Interviewer: The target is a polysaccharide deacetylase family protein from Segatella copri, and the binder is a 79-residue miniprotein.
Target sequence: MLDVLKKHQVKASFFVIGKNITQESAKVMIRAQKEGHDIENHSLTHSPMSQLSADSIRYEVKTTSSLVKKYVGKSPVFFRPPYINVNQTMYDNICLGFICGEGCEDWIS
Starting binder sequence: DREFRRFLARLLREARREARRLRPPHLTAIVFYQRGGRRRIVDIFVEGDTVRPAPASLRSLRRLSGDPAIARALARRFQ
Everything discussed here, structures and outcomes alike, is computed: the complexes are predicted, and each change is judged on its modelled interface, not by measurement. Take the first variant, with mutations E14->R/R52->K. What do they do to the interaction with the target?

Designer: Nothing notable; the interaction is predicted to hold, and the starting design stays the running best. E14 sits on the binder's first helix, against target V4. R14 keeps that contact and adds a salt bridge with target D3, as opposite charges can. Position 52, on the third strand, has no steady contact with either residue. The new salt bridge probably adds too little to matter.

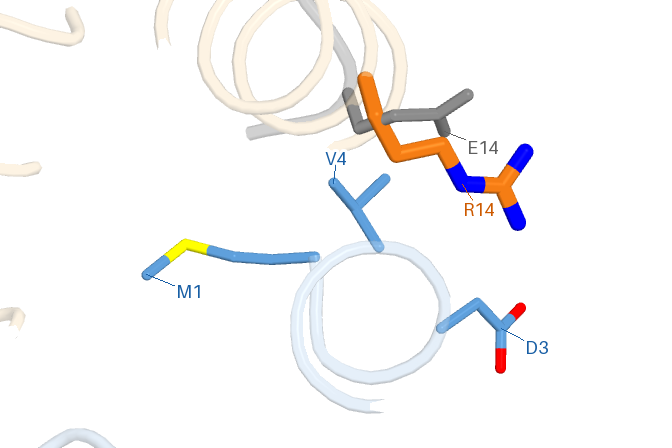
Binder mutation E14->R beside target residues M1, D3 and V4, with the old side chain in gray, the new one in orange and the target in blue. Dashes in these pictures mark polar contacts in a single prediction; only those that persist from model to model count as bonds in the text.

Interviewer: Next, A73->E/R77->M, both on the binder's second helix. What's the effect on binding?

Designer: Neutral, by prediction, so the starting design is still the one to beat. R77 hydrogen-bonds to target S13, forms salt bridges with D38 and E40, and packs against D38 and F78. M77 gives up the charge pairing and rests on K11, A12 and D38 instead. E73 lies against F78, which A73 only grazes. The new packing may offset the lost polar contacts.

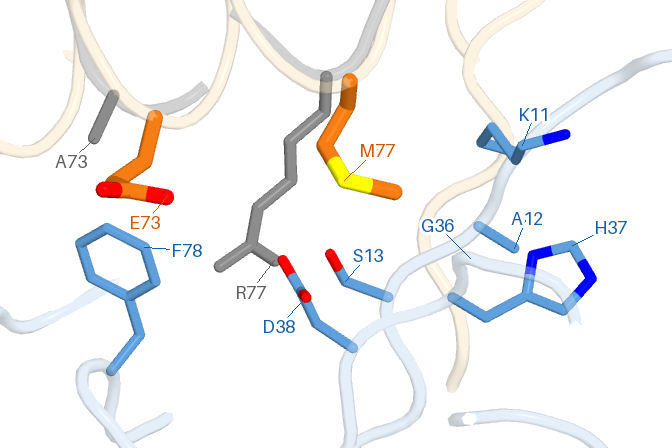
Binder mutations R77->M and A73->E, near target residues K11, A12, S13, D38 and F78.

Interviewer: Now L11->V/F45->L/R77->P. Tell me what that does to affinity for the target.

Designer: It is predicted to lower it, plainly, and the variant is dropped. L11, on the first helix, packs against target M1, V4 and L5 in the running best. F45, on the second strand, only grazes R80, and R77 makes the polar contacts I just described. The variant's predicted placement is too uncertain to read new contacts from. Valine is smaller than leucine, so a poorer fill at position 11 is one possible reason, but the three mutations can't be separated.

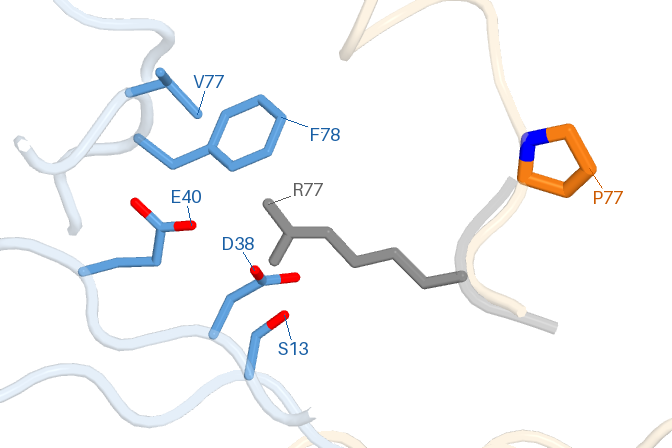
Binder mutation R77->P near target residues S13, D38, E40 and F78, with the variant laid onto the earlier design's pose.

Interviewer: R77->P comes up again, this time as L27->F/L61->F/R77->P. Does the interaction change?

Designer: Not notably; it is predicted to hold, with no change of running best. The binder shifts on the target. P77 has no steady contact, so all of R77's are gone. On the first strand, F27 packs against target F14, where L27 merely brushed F15. F61, in a loop, touches nothing steadily, like L61 before it. Elsewhere, E14 gains a salt bridge with K7 and a hydrogen bond to H8. Those gains may compensate, which suggests that losing R77 isn't ruinous in itself.

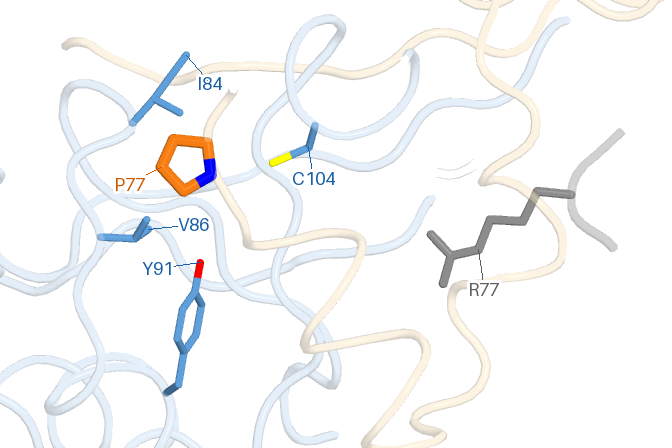
Binder mutation R77->P near target residues I84, V86, Y91 and C104, with the old binder laid onto the new pose.

Interviewer: What about L11->K/L27->M/D43->E? A verdict on the effect on binding?

Designer: Negative, and by a large margin in the predictions; the starting design remains the running best. L11 packs against target M1, V4 and L5, and D43, on the second strand, holds a salt bridge with R80. The new complex isn't predicted clearly enough to say what replaces them. A charged lysine probably suits that hydrophobic patch poorly, and K7 is close by. Glutamate keeps the negative charge at position 43, so charge alone gives no reason to blame that mutation.

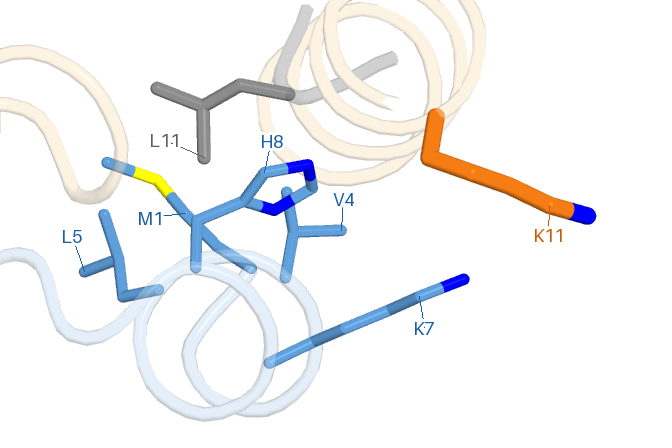
Binder mutation L11->K near target residues M1, V4, L5, K7 and H8, with the variant laid onto the earlier design's pose.

Interviewer: The next variant is I30->H/P55->Y. Does it raise or lower affinity?

Designer: Lowers it, according to the prediction, so neither mutation is kept. I30 is on the first strand, where its backbone pairs with target S13 and its side chain packs against F15 and R80. H30 keeps the backbone pairing and the F15 contact, touches I99 and hydrogen-bonds to R80. Meanwhile T28 loses its own hydrogen bond to R80. Y55, on the third strand, just reaches E102. Histidine is more polar than isoleucine and may be less at home beside F15, though the contacts alone don't settle it.

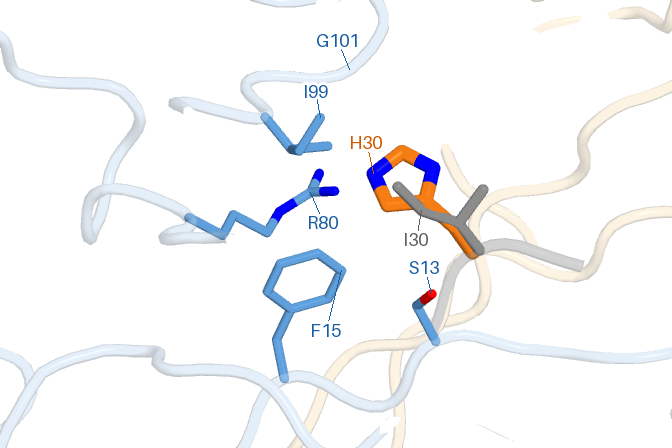
Binder mutation I30->H near target residues S13, F15, R80, I99 and G101.

Interviewer: And F45->D/S65->T: what do they do to the interaction?

Designer: Very little; it is predicted to hold, and the running best is unchanged. F45 only grazes target R80, and D45 has no steady contact at all. T65, in a loop, lightly touches F98 and I99, where S65 touched F98 alone. Since both positions sit at the margin of the interface, a small effect is unsurprising.

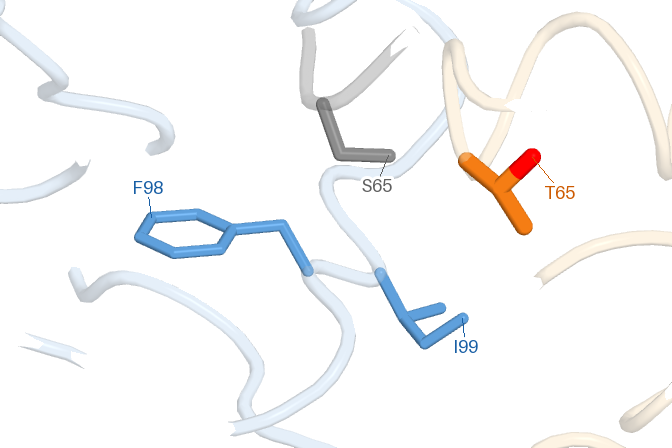
Binder mutation S65->T near target residues F98 and I99, with the old binder laid onto the new pose.

Interviewer: Then P25->L/D43->Y/R62->Y. The effect on binding?

Designer: Negative, a plain loss in the predictions, and the variant goes no further. D43's salt bridge with target R80 disappears; Y43 packs against R80 and G101 instead. In the loop before the first strand, P25 rests on N20, while L25 moves to S25 and V28 of the target. Position 62 has no steady contact either way. Losing the opposite charge facing R80 is a likely contributor, but the bundle doesn't isolate it.

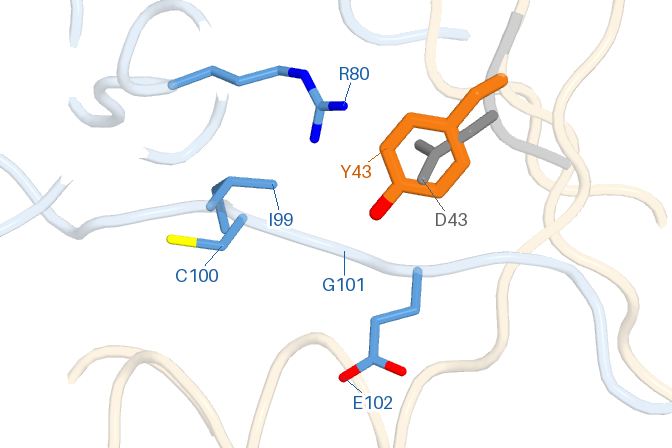
Binder mutation D43->Y near target residues R80, I99, G101 and E102.

Interviewer: Now a first-helix pair with one strand change: R10->V/L11->E/A54->G. What happens to affinity?

Designer: It is predicted to fall, and the starting design stays in front. R10 sits close to target K7, a like charge, and V10 replaces that with packing on V4. L11 packs against M1, V4 and L5, but E11 keeps only M1. Position 54, on the third strand, has no steady contact before or after. The binder also shifts, and E18 loses its hydrogen bond to M1's backbone. An acidic side chain probably fits poorly where leucine met hydrophobic residues.

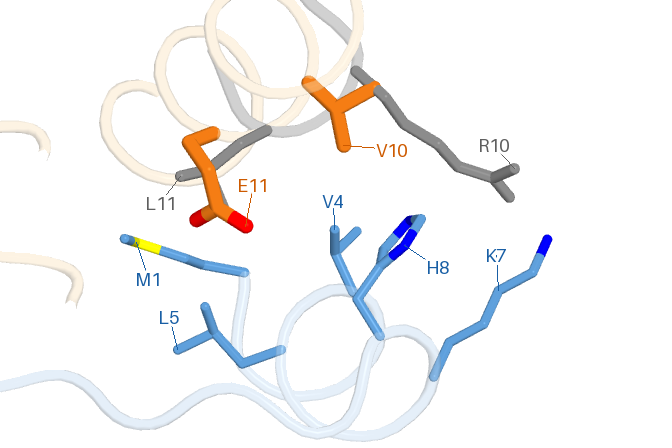
Binder mutations L11->E and R10->V near target residues M1, V4, L5, K7 and H8.

Interviewer: How does the interaction respond to E18->L/A29->F/F32->L?

Designer: It holds, with nothing notable predicted and no new running best. On the first strand, F29 reaches both M1 and F14 of the target, where A29 reached only F14. L32 keeps the backbone pairing with K11 but loses F32's packing on A12. On the first helix, L18 gives up E18's hydrogen bond to M1's backbone. The larger aromatic at 29 may be offset by those losses.

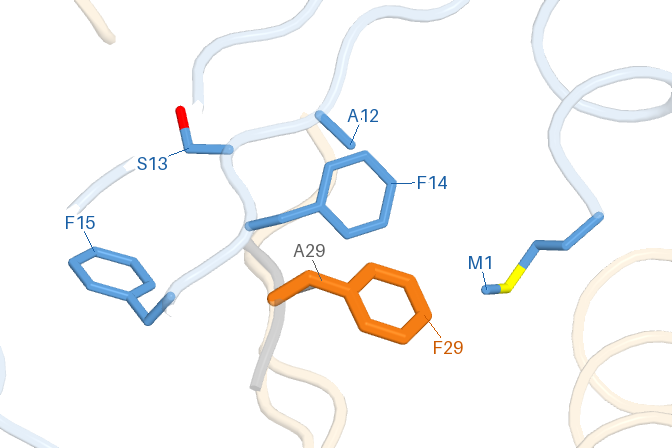
Binder mutation A29->F near target residues M1, A12, S13, F14 and F15.

Interviewer: Try R52->L/S65->F/L74->W. Positive, negative or neutral?

Designer: Neutral, as predicted, so these mutations are not carried forward. L74, on the second helix, packs against target F78. W74 keeps that contact, adds S13 and I99, and hydrogen-bonds to S13. F65 packs on I99, and position 52 still touches nothing steadily. In exchange, L11 loses M1 and F32 loses A12. The bulkier side chains probably gain contacts at the expense of others.

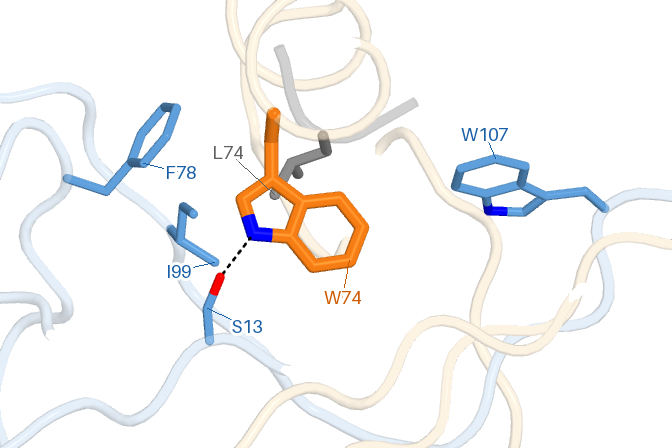
Binder mutation L74->W near target residues S13, F78, I99 and W107.

Interviewer: What does F7->H/F45->M/L64->F do to affinity?

Designer: Lowers it sharply in the predictions, leaving the starting design as the running best. F7, on the first helix, packs against target V4, H8 and V10. F45 grazes R80, and L64, in a loop, grazes C100. The new arrangement is too poorly defined to describe. Histidine is smaller and more polar than phenylalanine, so it probably serves V4 and V10 less well, though the other two mutations may share the blame.

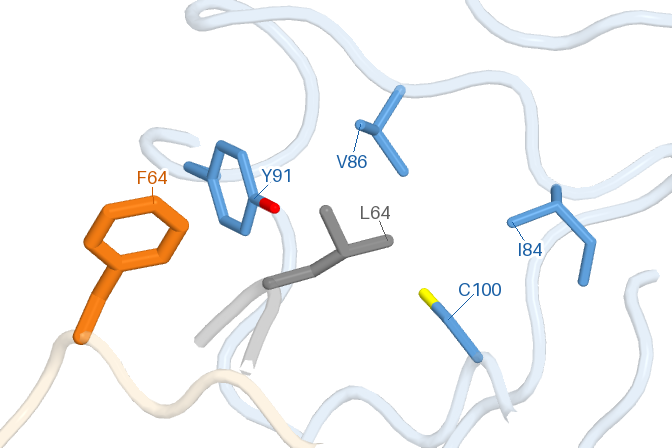
Binder mutation L64->F near target residues I84, V86, Y91 and C100, with the variant laid onto the earlier design's pose.

Interviewer: Next is R10->M/A54->V/R77->Y. What changes at the interface?

Designer: The interaction is predicted to tighten, and this variant becomes the running best. M10 packs against target H8, and R10's like charge near K7 is gone. V54 packs on E102, where A54 had no steady contact. Y77 keeps a hydrogen bond to D38 but drops R77's salt bridges and its bond to S13. Removing the repulsion near K7 is a plausible help, but the mutations arrive together, so none earns sole credit.

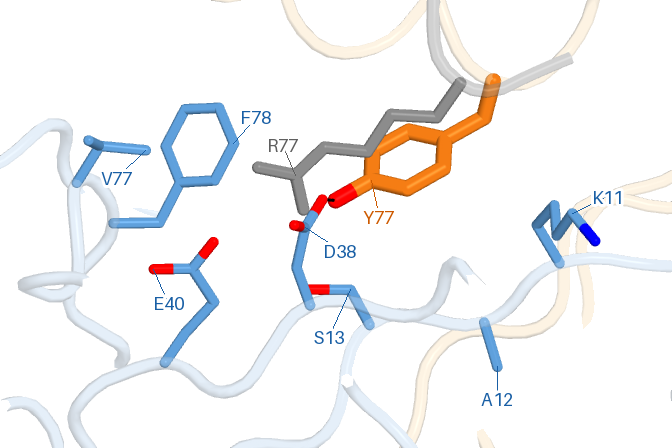
Binder mutation R77->Y near target residues K11, A12, S13, D38, E40 and F78.

Interviewer: Starting from that design, V31->A/Y77->R puts arginine back at 77. The effect?

Designer: Neutral, by prediction, so the running best keeps V31 and Y77. R77 now forms a salt bridge with target D38 and hydrogen-bonds to the backbone of A12 and G36. A31, on the first strand, still lightly touches V10, K11 and A12, but no longer L5. V54 loses its packing on E102. The added polar contacts may simply be balanced by these small losses.

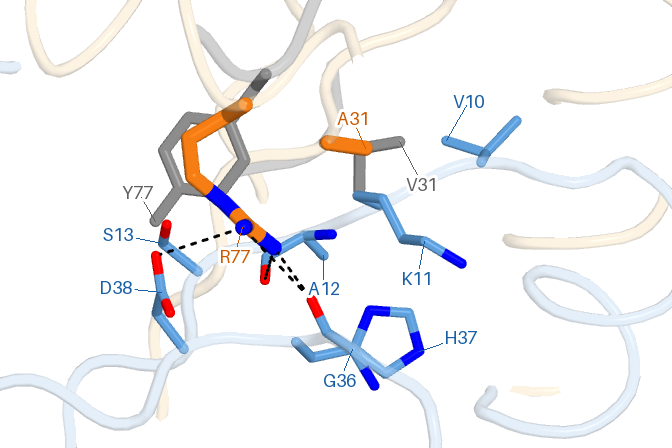
Binder mutations Y77->R and V31->A near target residues V10, K11, A12, G36 and D38.

Interviewer: A29->F returns, now paired with P55->I. Does affinity move?

Designer: It is predicted to rise, making this the new running best. F29 packs against target M1 and F14, again reaching further than A29. I55 has no steady contact, and neither did P55. Nearby, E18 packs on M1, L22 packs on N20, and R23's backbone hydrogen-bonds to N20, while E14 loses V4. The larger aromatic surface probably helps, though the same mutation made no clear difference in its earlier company.

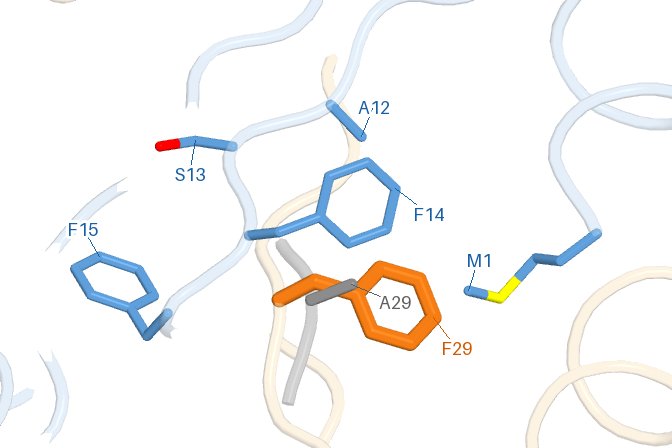
Binder mutation A29->F near target residues M1, A12, S13, F14 and F15, in the later design.

Interviewer: On top of that, R23->L/Y33->A. What does it do to the interaction?

Designer: It is predicted to loosen it, so R23 and Y33 stay. L23, in the loop after the first helix, keeps the backbone hydrogen bond to target N20, since that bond doesn't depend on the side chain. On the first strand, A33 still packs against V10, as Y33 did, but offers much less surface. That smaller surface may explain the drop. P24's backbone bond to N20 is also lost, as is I70's packing on I99.

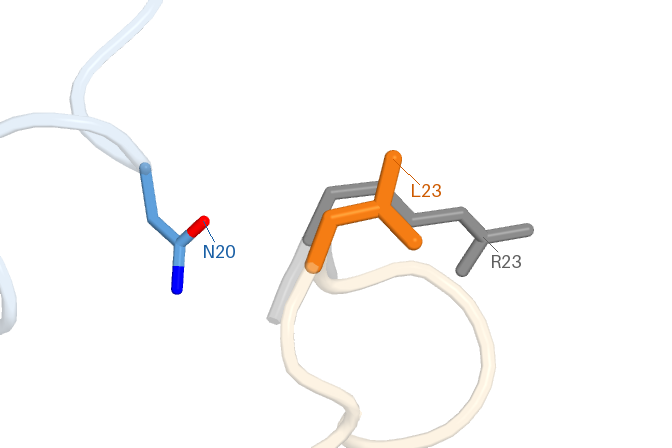
Binder mutation R23->L near target residue N20.

Interviewer: What about L22->G/R23->E/L64->N?

Designer: Neutral; the predictions show no meaningful change, and the running best stands. G22, at the end of the first helix, loses L22's packing on target N20, and E23 loses the backbone bond to N20. N64 keeps C100, swaps C104 for G101, and hydrogen-bonds to G101's backbone. P25 regains N20, and I30 packs on R80 again. These gains may balance the losses.

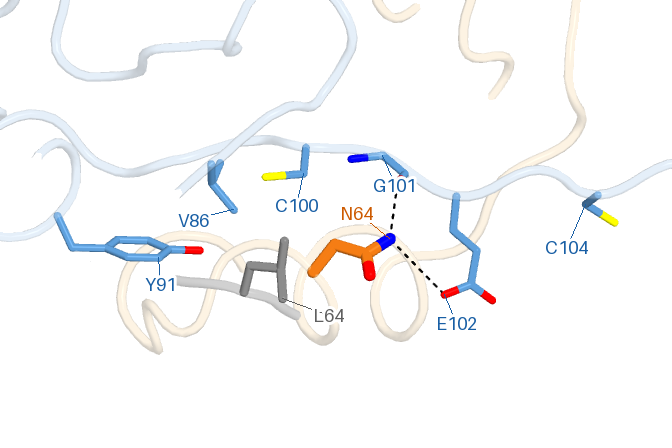
Binder mutation L64->N near target residues C100, G101, E102 and C104.

Interviewer: And M10->E/P24->L/A73->E? Tell me what happens to affinity.

Designer: It is predicted to rise, and this variant becomes the running best. E10 forms a salt bridge with target K7, hydrogen-bonds to H8 and packs on V4, whereas M10 only packed on H8. L24 barely touches N20, so P24's packing on I17 and its backbone bond to N20 are lost. E73 touches F78 more lightly than A73 did. R21 also gains a salt bridge with E24. An acid facing K7 is the likeliest benefit, though the three mutations aren't separated.

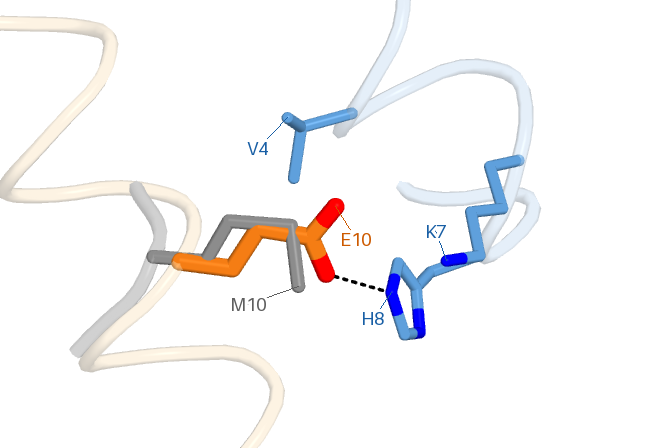
Binder mutation M10->E near target residues V4, K7 and H8.

Interviewer: So which design is the overall best?

Designer: That last one, with a large predicted improvement over the starting design. It carries M10->E, P24->L and A73->E on top of A54->V, R77->Y, A29->F and P55->I.
Final binder sequence: DREFRRFLAELLREARREARRLRLPHLTFIVFYQRGGRRRIVDIFVEGDTVRPVIASLRSLRRLSGDPAIARELARYFQ

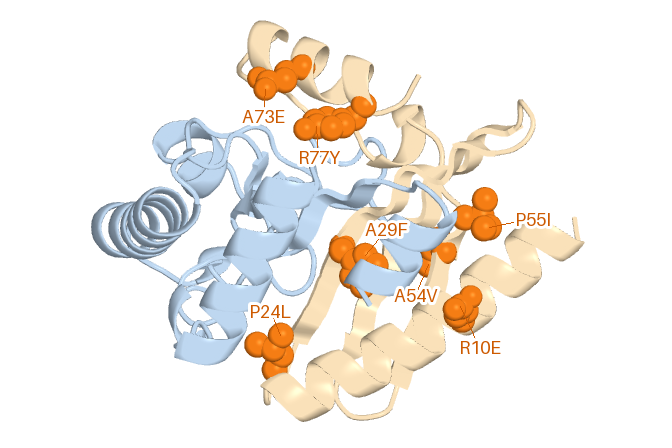
The whole final complex, with the target in pale blue, the binder in pale orange and the side chains that differ from the start shown as orange spheres.

Interviewer: What does this target want from a binder?

Designer: The predictions favor a hydrophobic face on the first helix. F7 meets target V4, L5, H8 and V10, and L11 meets V4 and L5. Every variant that changes either position is predicted to be weaker, whether L11 becomes valine, lysine or glutamate, though always alongside other mutations. Next to that face, position 10 should avoid a positive charge, because K7 is close. Methionine and then glutamate appear there in improved designs, and glutamate can pair with K7. Valine at 10 comes with L11->E in a weaker variant, so it remains unresolved.

On the first strand, T28, I30 and F32 pair through their backbones with F15, S13 and K11, and that pattern is worth preserving. A hydrophobic side chain at 30 looks safer than histidine. Phenylalanine at 29 is favored for its reach to M1 and F14, with the caution that it helps in one combination and is neutral in another. Keeping Y33 also looks prudent.

On the second strand, keep D43 facing R80; both variants that replace it are predicted to be weaker, again in company. On the second helix, I70 and L74 give F78 a hydrophobic partner, and tryptophan at 74 brings no clear gain. Position 77 is forgiving: tyrosine can hydrogen-bond to D38, but methionine, arginine and even proline appear in variants that hold steady.

Spend less effort on 52 and 65, where the changes tried make no clear difference. Above all, avoid placing charge in the hydrophobic patch around L11, or a positive charge beside K7.